The target is a winged helix-turn-helix transcriptional regulator from Alphaproteobacteria.

Target sequence: MLDPTLAALSDPNRRAILARLAEGEATVAEIAAPLPISQPAVSHHLKVLEEAGLILRRVDGQRRPCRIAPDALAPLEAWITRLRSAMEHNYQHLDAILAEAPEGD

Starting nanobody, numbered sequentially along its chain: EVQLVESGGGLVQPGGSLRLSCAASGFTLGRSFMSWVRQAPGKGLEWVSYIYDPFGAINYADSVKGRFTISRDNSKNTLYLQMNSLRAEDTASYYCARVRLRRSRFDVWGQGTLVTVSS

Folding the sequences together gives this model.
């Protein structure tokens, strides 16, 4: 799910929506209220976020509040961890080479 | 006490530039969701731009994209709006405001600074 996660996070309005949801669950109306984004546009963004696995919706009577999914960032975290580990390994390898470098010709 | 004070407005010819400032006191601007909003004479409020750095969220109204740039200087606790290629339709009072995300509302406004774009 890495590509959908990156695509969903690339839009500044979707990141602003996630900023609101980080403060707690919210309906479309509650998300749109502090943001300069129409309710139809918020609904579209929420579909993109939901399809990327970043949010969950639930039914509460007529309300459909959204929240950040518990493991929303897992694909991104795994990718970052793997990249960082590879970088650390290469750095340690370079250090070993430099420490053994000949002092003369 | 929480305050926002705008400055930098004035009279400018079409095609000109202005840089608006919004000095914040009583809170840390760089960790806040901040917005620029404008009101043309006799018109309602129009959103211009927002910035919220913890989420890398910056955006602009379509009418100003490519011409206006929002930014801030954390050492001066000040928000900026660089306005280039100004048009008559940009004539308005410009306000900076803080969004209280937890409360889903704007909670602090400045007094506004007037920008007039005229030949």
């Amino acid at each position: 799910m890495l590509d959908p996660t990156l695509a969903a996070l690339s839009d500044p309005n979707r990141r602003a929506i996630l900023a609101r949801l980080a403060e707690g669950e919210a309906t479309v109306a509650e998300i749109a209220a502090p943001l300069p984004i129409s309710q139809p546009a918020v609904s579209h963004h929420l579909k993109v976020l939901e399809e990327a696995g970043l949010i969950l919706r639930r039914v509460d009577g007529q309300r459909r509040p959204c929240r950040i999914a518990p493991d929303a960032l897992a694909p991104l975290e795994a990718w970052i961890t793997r990249l960082r580990s590879a970088m650390e390994h290469n750095y340690q390898h370079l250090d070993a080479i430099l420490a053994e470098a000949p002092e003369g010709d | 006490e929480v305050q926002l004070v705008e400055s930098g407005g004035g009279l400018v010819q079409p095609g000109g530039s202005l840089r608006l400032s919004c000095a914040a006191s009583g809170f840390t601007l760089g960790r806040s969701f901040m917005s620029w909003v404008r009101q043309a004479p006799g018109k309602g409020l129009e959103w211009v731009s927002y910035i919220y750095d913890p989420f890398g969220a910056i955006n602009y109204a379509d009418s100003v994209k490519g011409r206006f740039t929002i930014s801030r200087d954390n050492s001066k606790n000040t928000l900026y709006l660089q306005m280039n290629s100004l048009r008559a339709e940009d004539t308005a009072s410009y306000y900076c405001a803080r969004v209280r995300l937890r409360r889903s509302r704007f909670d602090v406004w400045g007094q506004g600074t007037l920008v007039t774009v005229s030949s």

All structures and binding outcomes here are computed predictions, not laboratory measurements.

## Step 1

Q: What does Y52V/F55D/I58Y/R105F do to the starting nanobody?

A: It is predicted to weaken binding greatly, and no reliable pose emerges. In the starting binder, Y52 rests on target A19 and F55 on L18 and A19, while I58 and R105 only graze the target. A charged aspartate probably suits that nonpolar patch poorly, but the four substitutions cannot be separated.

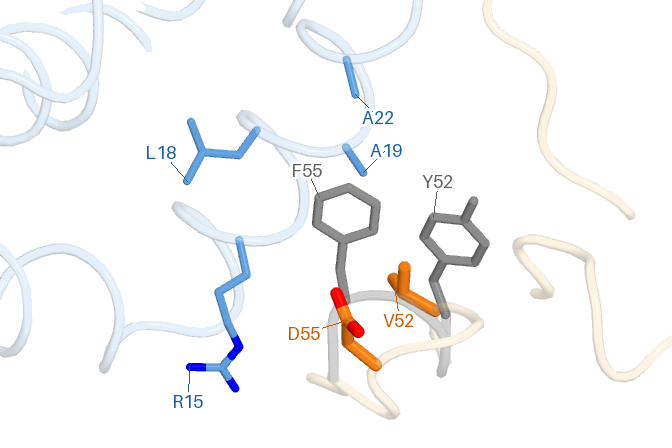
F55D and Y52V overlaid on the earlier pose, with old side chains gray, new ones orange and target R15, L18, A19 and A22 blue. Throughout, dashed lines are the polar contacts of just the one model drawn; a bond that most other predictions lack is treated as absent in the text.

## Step 2

Q: How does G56Y in CDR2 fare?

A: The modelled interface improves, and this becomes the running best. Glycine and tyrosine both hydrogen-bond to target R15 through their backbone, so the contacts do not explain the gain.

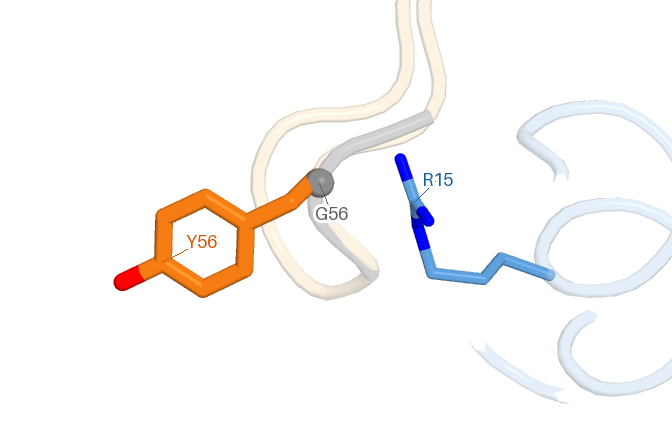
G56Y beside target R15.

## Step 3

Q: What follows from F55W/R100D/R103K/S104N?

A: The set is computed to be favorable and is carried forward. The larger W55 reaches target A22 as well as L18 and A19, but loses the backbone hydrogen bond to R15. Binder N104 still bonds to target R20 and touches E30, trading a bond to the E30 backbone for contact with P34. Binder positions 100 and 103 make no lasting contact before or after. No single substitution can be credited.

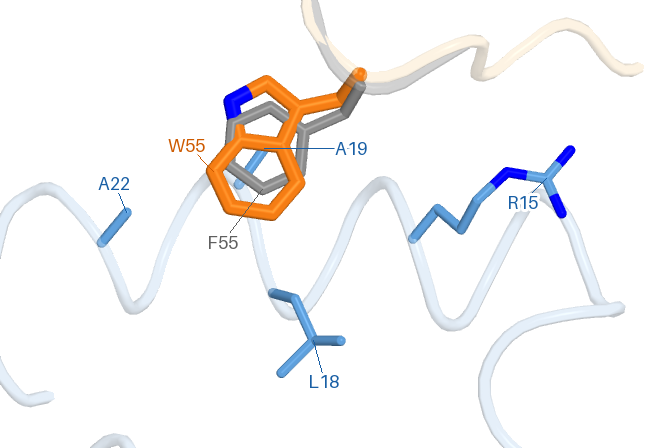
F55W with target R15, L18, A19 and A22.

## Step 4

Q: What is the effect of D53E/W55F?

A: It is predicted to strengthen binding, and both substitutions stay. The restored F55 gives up target A22 but regains its backbone bond to R15, which binder A57 now also touches. Neither acid at binder position 53 engages the target steadily. The recovered bond may help, though the pair is tested only together.

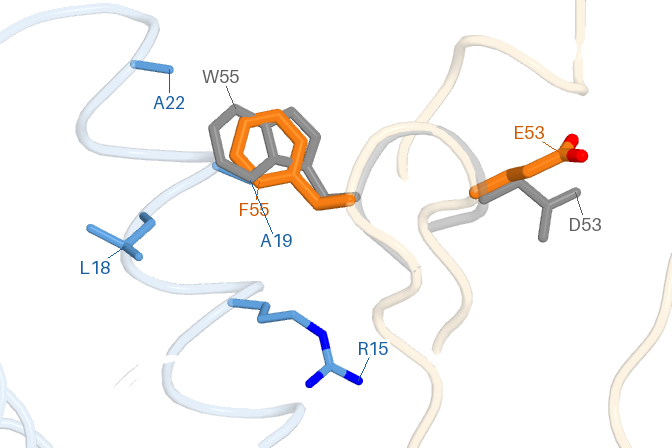
W55F and D53E with target R15, L18, A19 and A22.

## Step 5

Q: How does F33K/F55H/A57Q/R102K compare with the running best?

A: It is a far poorer predicted binder, with no dependable placement. In the running best, F33, F55 and A57 cover target A16, L18, A19 and L35, and binder R102 forms a salt bridge with target E23. Three polar or charged replacements plausibly mismatch the nonpolar surface.

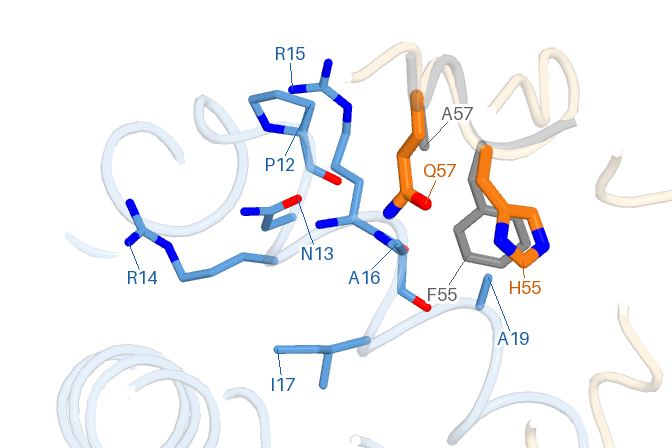
F55H and A57Q overlaid on the earlier pose, near target P12, R15, A16 and A19.

## Step 6

Q: What happens with N59S/F106G?

A: The calculation favors the pair, making it the running best. The smaller S59 keeps the hydrogen bond to target N13 but leaves P12, and binder G106 loses a marginal contact with target P34. Elsewhere, binder W47 and Y50 gain target P34 and L35 respectively, while binder F33, F55 and A57 lose target L35, L18 and R15. Closer seating on the target's P34–P36 loop may account for the gain.

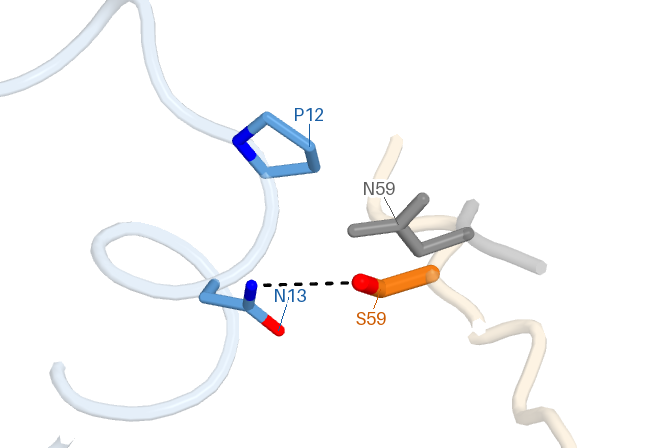
N59S beside target P12 and N13.

## Step 7

Q: What does R102S/N104S do in CDR3?

A: Predicted binding is essentially unchanged, so the running best stands. Binder S102 touches target E23 without the salt bridge, while binder S104 keeps the bond to target R20 and adds one to the E30 backbone. Either the salt bridge contributes little or the new bond offsets its loss.

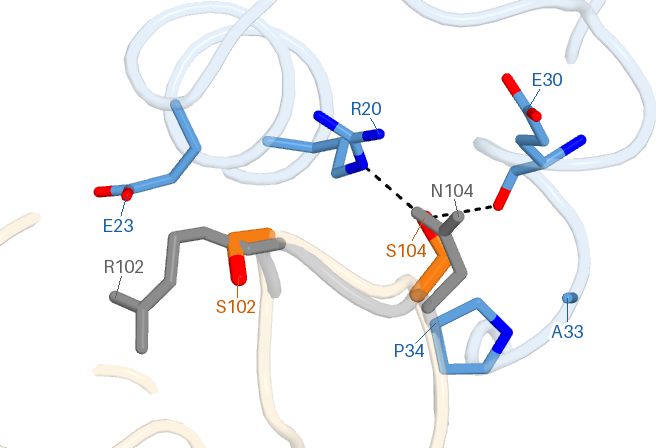
N104S and R102S with target R20, E23 and E30.

## Step 8

Q: And R102H/N104H at the same positions?

A: The modelled interface deteriorates sharply. Binder H102 replaces the salt bridge with a hydrogen bond to target E23, and binder H104 leaves target R20 and E30 for A33. The loop contacts gained in step 6 vanish, as does the bond from binder S59 to target N13. Histidine may be too bulky at 104, shifting the whole nanobody.

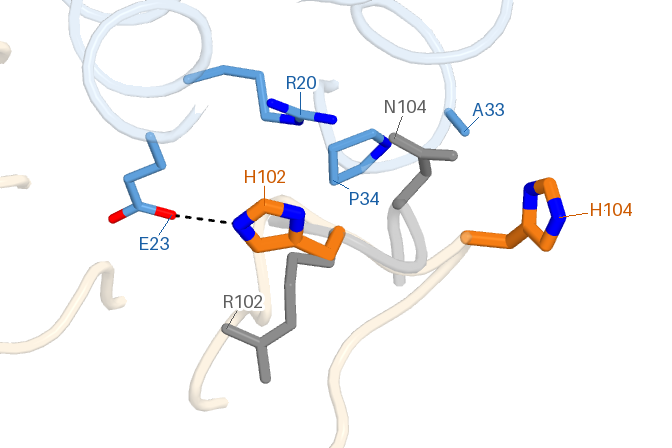
N104H and R102H near target R20, E23, A33 and P34, with the old binder overlaid on the new pose.

## Step 9

Q: How does L101F fare on its own?

A: It is strongly disfavored by the calculation. Like leucine, binder F101 touches target A19 and bonds to R20 through its backbone, and it adds packing against R20 and E23. These contacts do not explain the loss, though the rigid ring may fit less comfortably against the target helix.

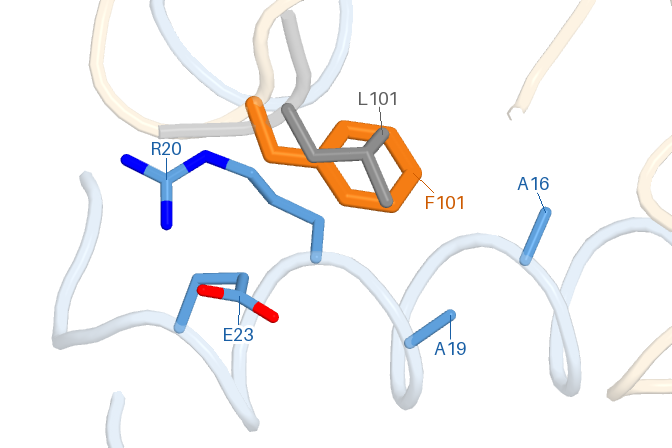
L101F with target A16, A19, R20 and E23.

## Step 10

Q: What comes of Y52M/F55H/I58V/N104S?

A: The result is a poorer predicted binder. M52 adds target A16 to its A19 contact, binder H55 and V58 behave like their predecessors, and binder S104 again bonds to target R20 and the E30 backbone. However, binder F33 and A57 both lose target A16. That disturbed packing, or the more polar ring at 55, could be responsible.

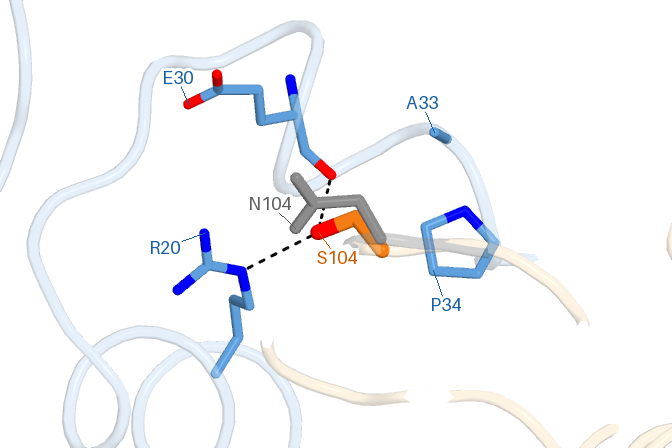
N104S with target R20, E30, A33 and P34.

## Step 11

Q: What does Y56Q/L101Y change?

A: It is predicted to weaken binding substantially and leaves the pose uncertain. Binder Y56 and L101 make backbone bonds to target R15 and R20 in the running best. The result echoes step 9, suggesting that rings are unwelcome at 101, although Y56Q may contribute.

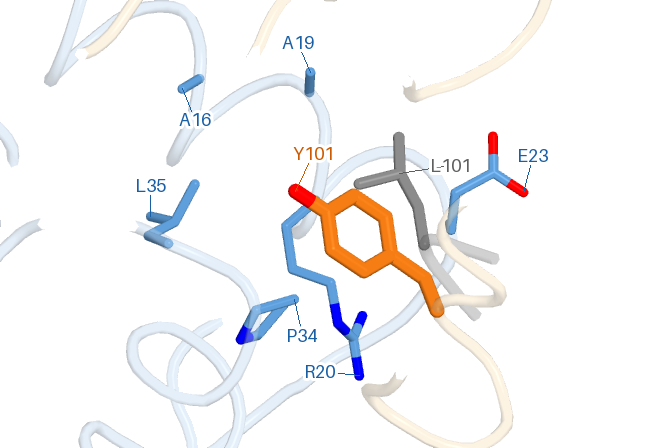
L101Y with target A16, A19, R20, E23, P34 and L35.

## Step 12

Q: How does the design respond to Y50T/F55W?

A: The modelled interface deteriorates. Binder Y50 hydrogen-bonds to target N13 and the P12 backbone while lying against A16, L35 and P36; the short threonine retains only P36. Binder W55 adds target L18 and A22, apparently too little to replace tyrosine's reach across helix and loop.

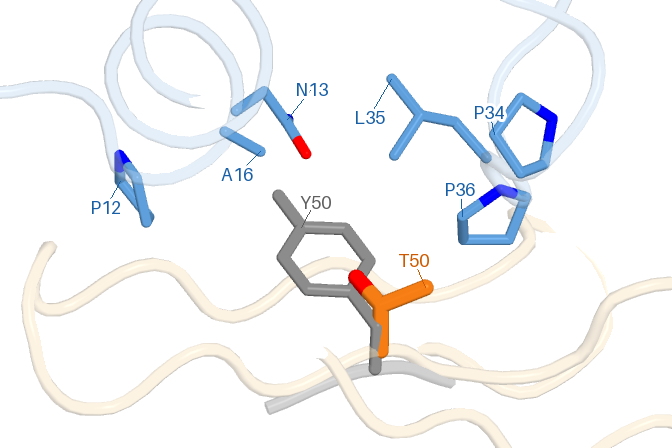
Y50T with target P12, N13, A16, L35 and P36.

## Step 13

Q: What about R102Y alone?

A: It is computed to be unfavorable. Tyrosine exchanges the salt bridge with target E23 for packing there and a backbone bond to R20. Lost charge pairing may matter, but serine is tolerated alongside N104S in step 7, so the ring's bulk may also count.

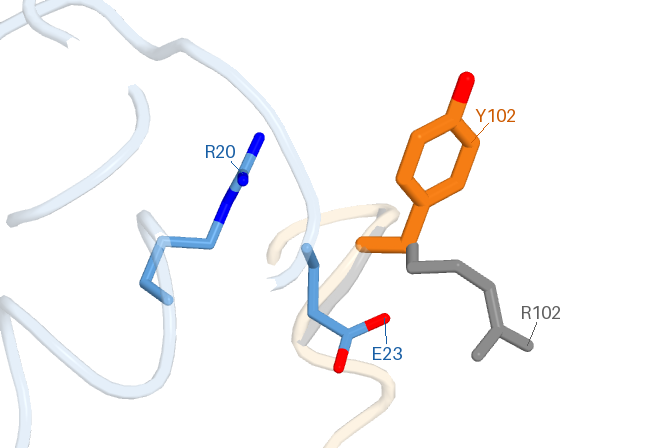
R102Y beside target R20 and E23.

## Step 14

Q: Where does Y52E/Y56D/L101D/R102K lead?

A: To a much poorer predicted binder, which cannot be placed with confidence. Binder Y52 and L101 both rest on target A19 in the running best. Acids there would probably be costly to bury, and D101 could be repelled by target E23.

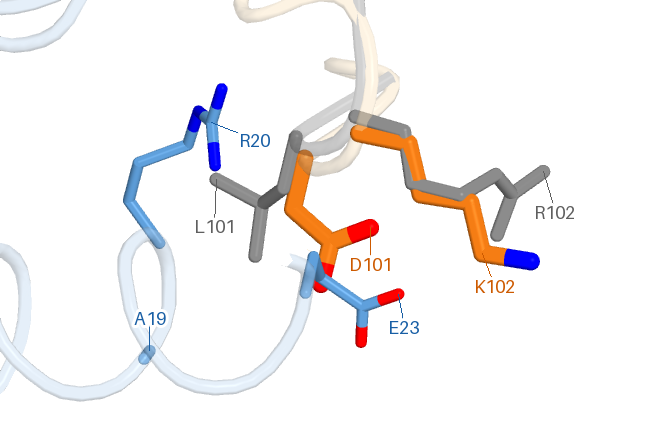
L101D and R102K overlaid on the earlier pose, near target A19, R20 and E23.

## Step 15

Q: What is the outcome of Y50D/L101D?

A: The calculation heavily disfavors it and finds no convincing pose. Aspartate lacks both the reach of binder Y50 across target A16, L35 and P36 and the nonpolar surface that binder L101 offers target A19. Either loss might be enough.

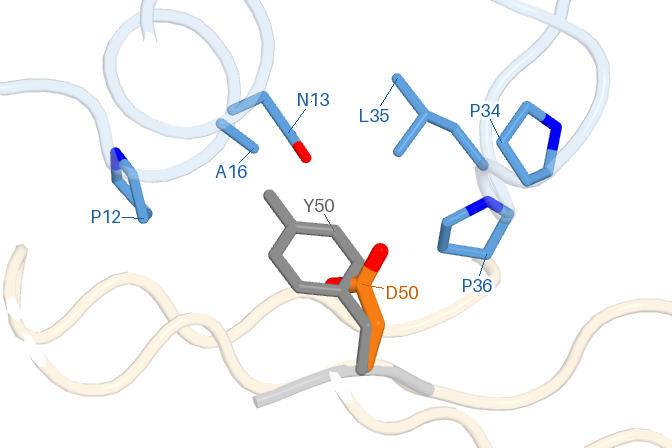
Y50D overlaid on the earlier pose, near target P12, N13, A16, L35 and P36.

## Step 16

Q: How does Y56W/N104K perform?

A: It is computed to be highly unfavorable. Binder W56 keeps the backbone bond to target R15, but binder K104 abandons target R20 and E30 for A33. The same loop contacts and bond to target N13 disappear as in step 8, and binder D100 approaches the like-charged target E23. The recurring pattern suggests that position 104 needs a small side chain.

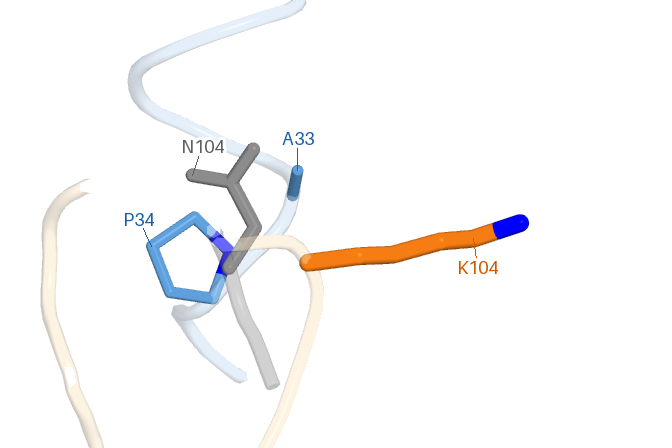
N104K near target A33 and P34, with the old binder overlaid on the new pose.

## Step 17

Q: What results from Y50H/F55Y/L101A/R102K?

A: Binding is predicted to weaken greatly, with no trustworthy pose. Histidine may fall short of the bonds binder Y50 makes to target P12 and N13, and alanine at 101 offers target A19 less surface. With four substitutions, the cause remains uncertain.

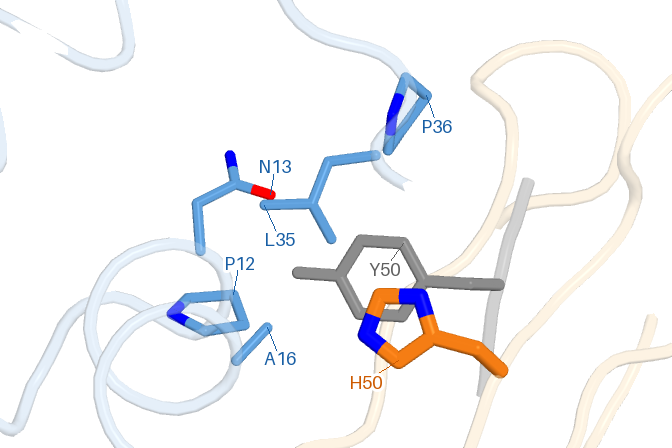
Y50H with target P12, N13, A16, L35 and P36.

## Step 18

Q: What does the single substitution S59R do?

A: The modelled interface deteriorates markedly. Arginine lies against target P12 and N13 without serine's hydrogen bond to N13. The loop contacts from step 6 are lost, along with the bond from binder N104 to target R20, so the long side chain seems to unsettle distant parts of the interface.

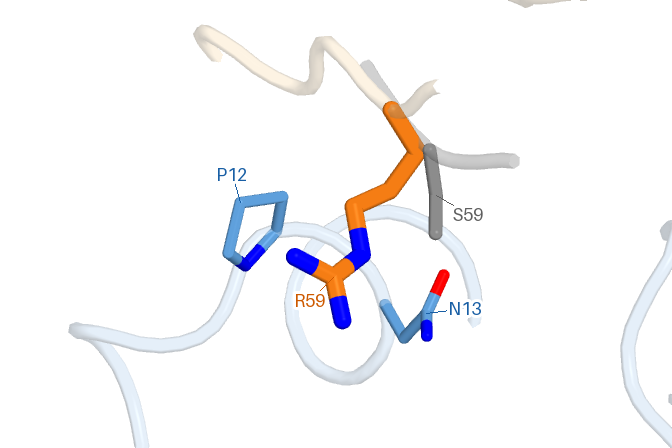
S59R beside target P12 and N13.

## Step 19

Q: How does Y56Q/A57Y fare?

A: It is a far poorer predicted binder, without a reliable pose. In the running best, Y56 bonds to target R15 through its backbone and the small A57 sits against target A16, where tyrosine may not fit. Y56Q also appears in step 11 and could share the responsibility.

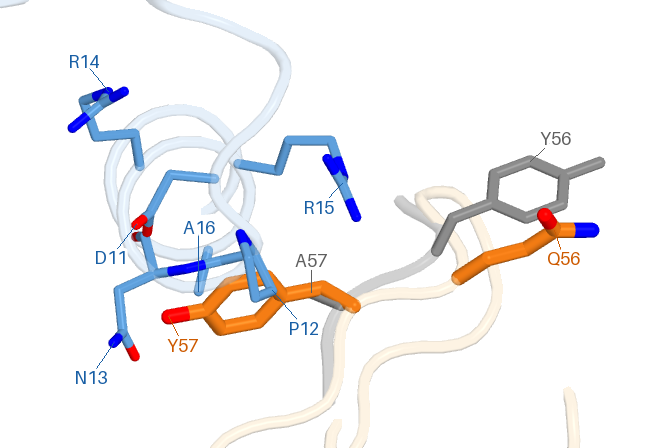
A57Y and Y56Q overlaid on the earlier pose, near target P12, N13, R15 and A16.

## The resulting design

Q: Which design is best overall?

A: The one from step 6, a far better predicted binder than the start, with a confidently modelled interface. It carries D53E/G56Y/N59S/R100D/R103K/S104N/F106G.

Its sequence: EVQLVESGGGLVQPGGSLRLSCAASGFTLGRSFMSWVRQAPGKGLEWVSYIYEPFYAISYADSVKGRFTISRDNSKNTLYLQMNSLRAEDTASYYCARVDLRKNRGDVWGQGTLVTVSS

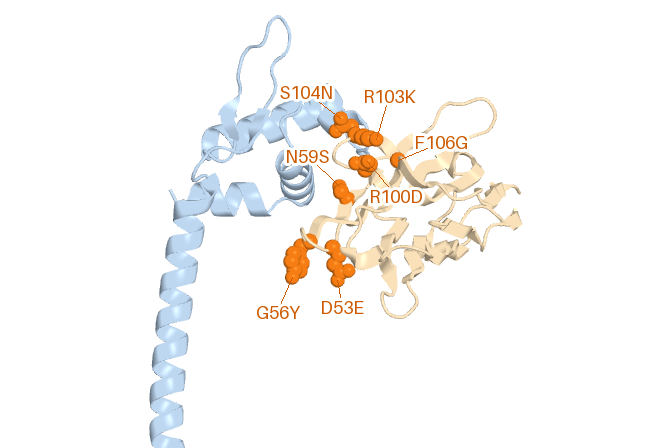
The whole complex, with the target pale blue, the binder pale orange and side chains that differ from the start as orange spheres.

Q: What does this target want from a binder?

A: The predictions favor nonpolar cover for target A16 and A19, supplied by binder F33, Y52, F55, a small A57 and an aliphatic L101. Binder W47 and V99 meet the target's P34–P36 loop, and Y50 spans helix and loop with its ring and hydrogen bonds.

Around that core, they favor small polar side chains at binder 59 and 104, bonding to target N13 and R20. The binder backbone at 55 and 56 holds target R15, with tyrosine preferred to glycine at 56. Binder R102 pairs with target E23, though that salt bridge may be dispensable.

They disfavor an aromatic ring at binder 101, tyrosine at 102 and arginine at 59. Combined substitutions also argue against shortening Y50, enlarging 57 or 104, and placing charges against the nonpolar patch.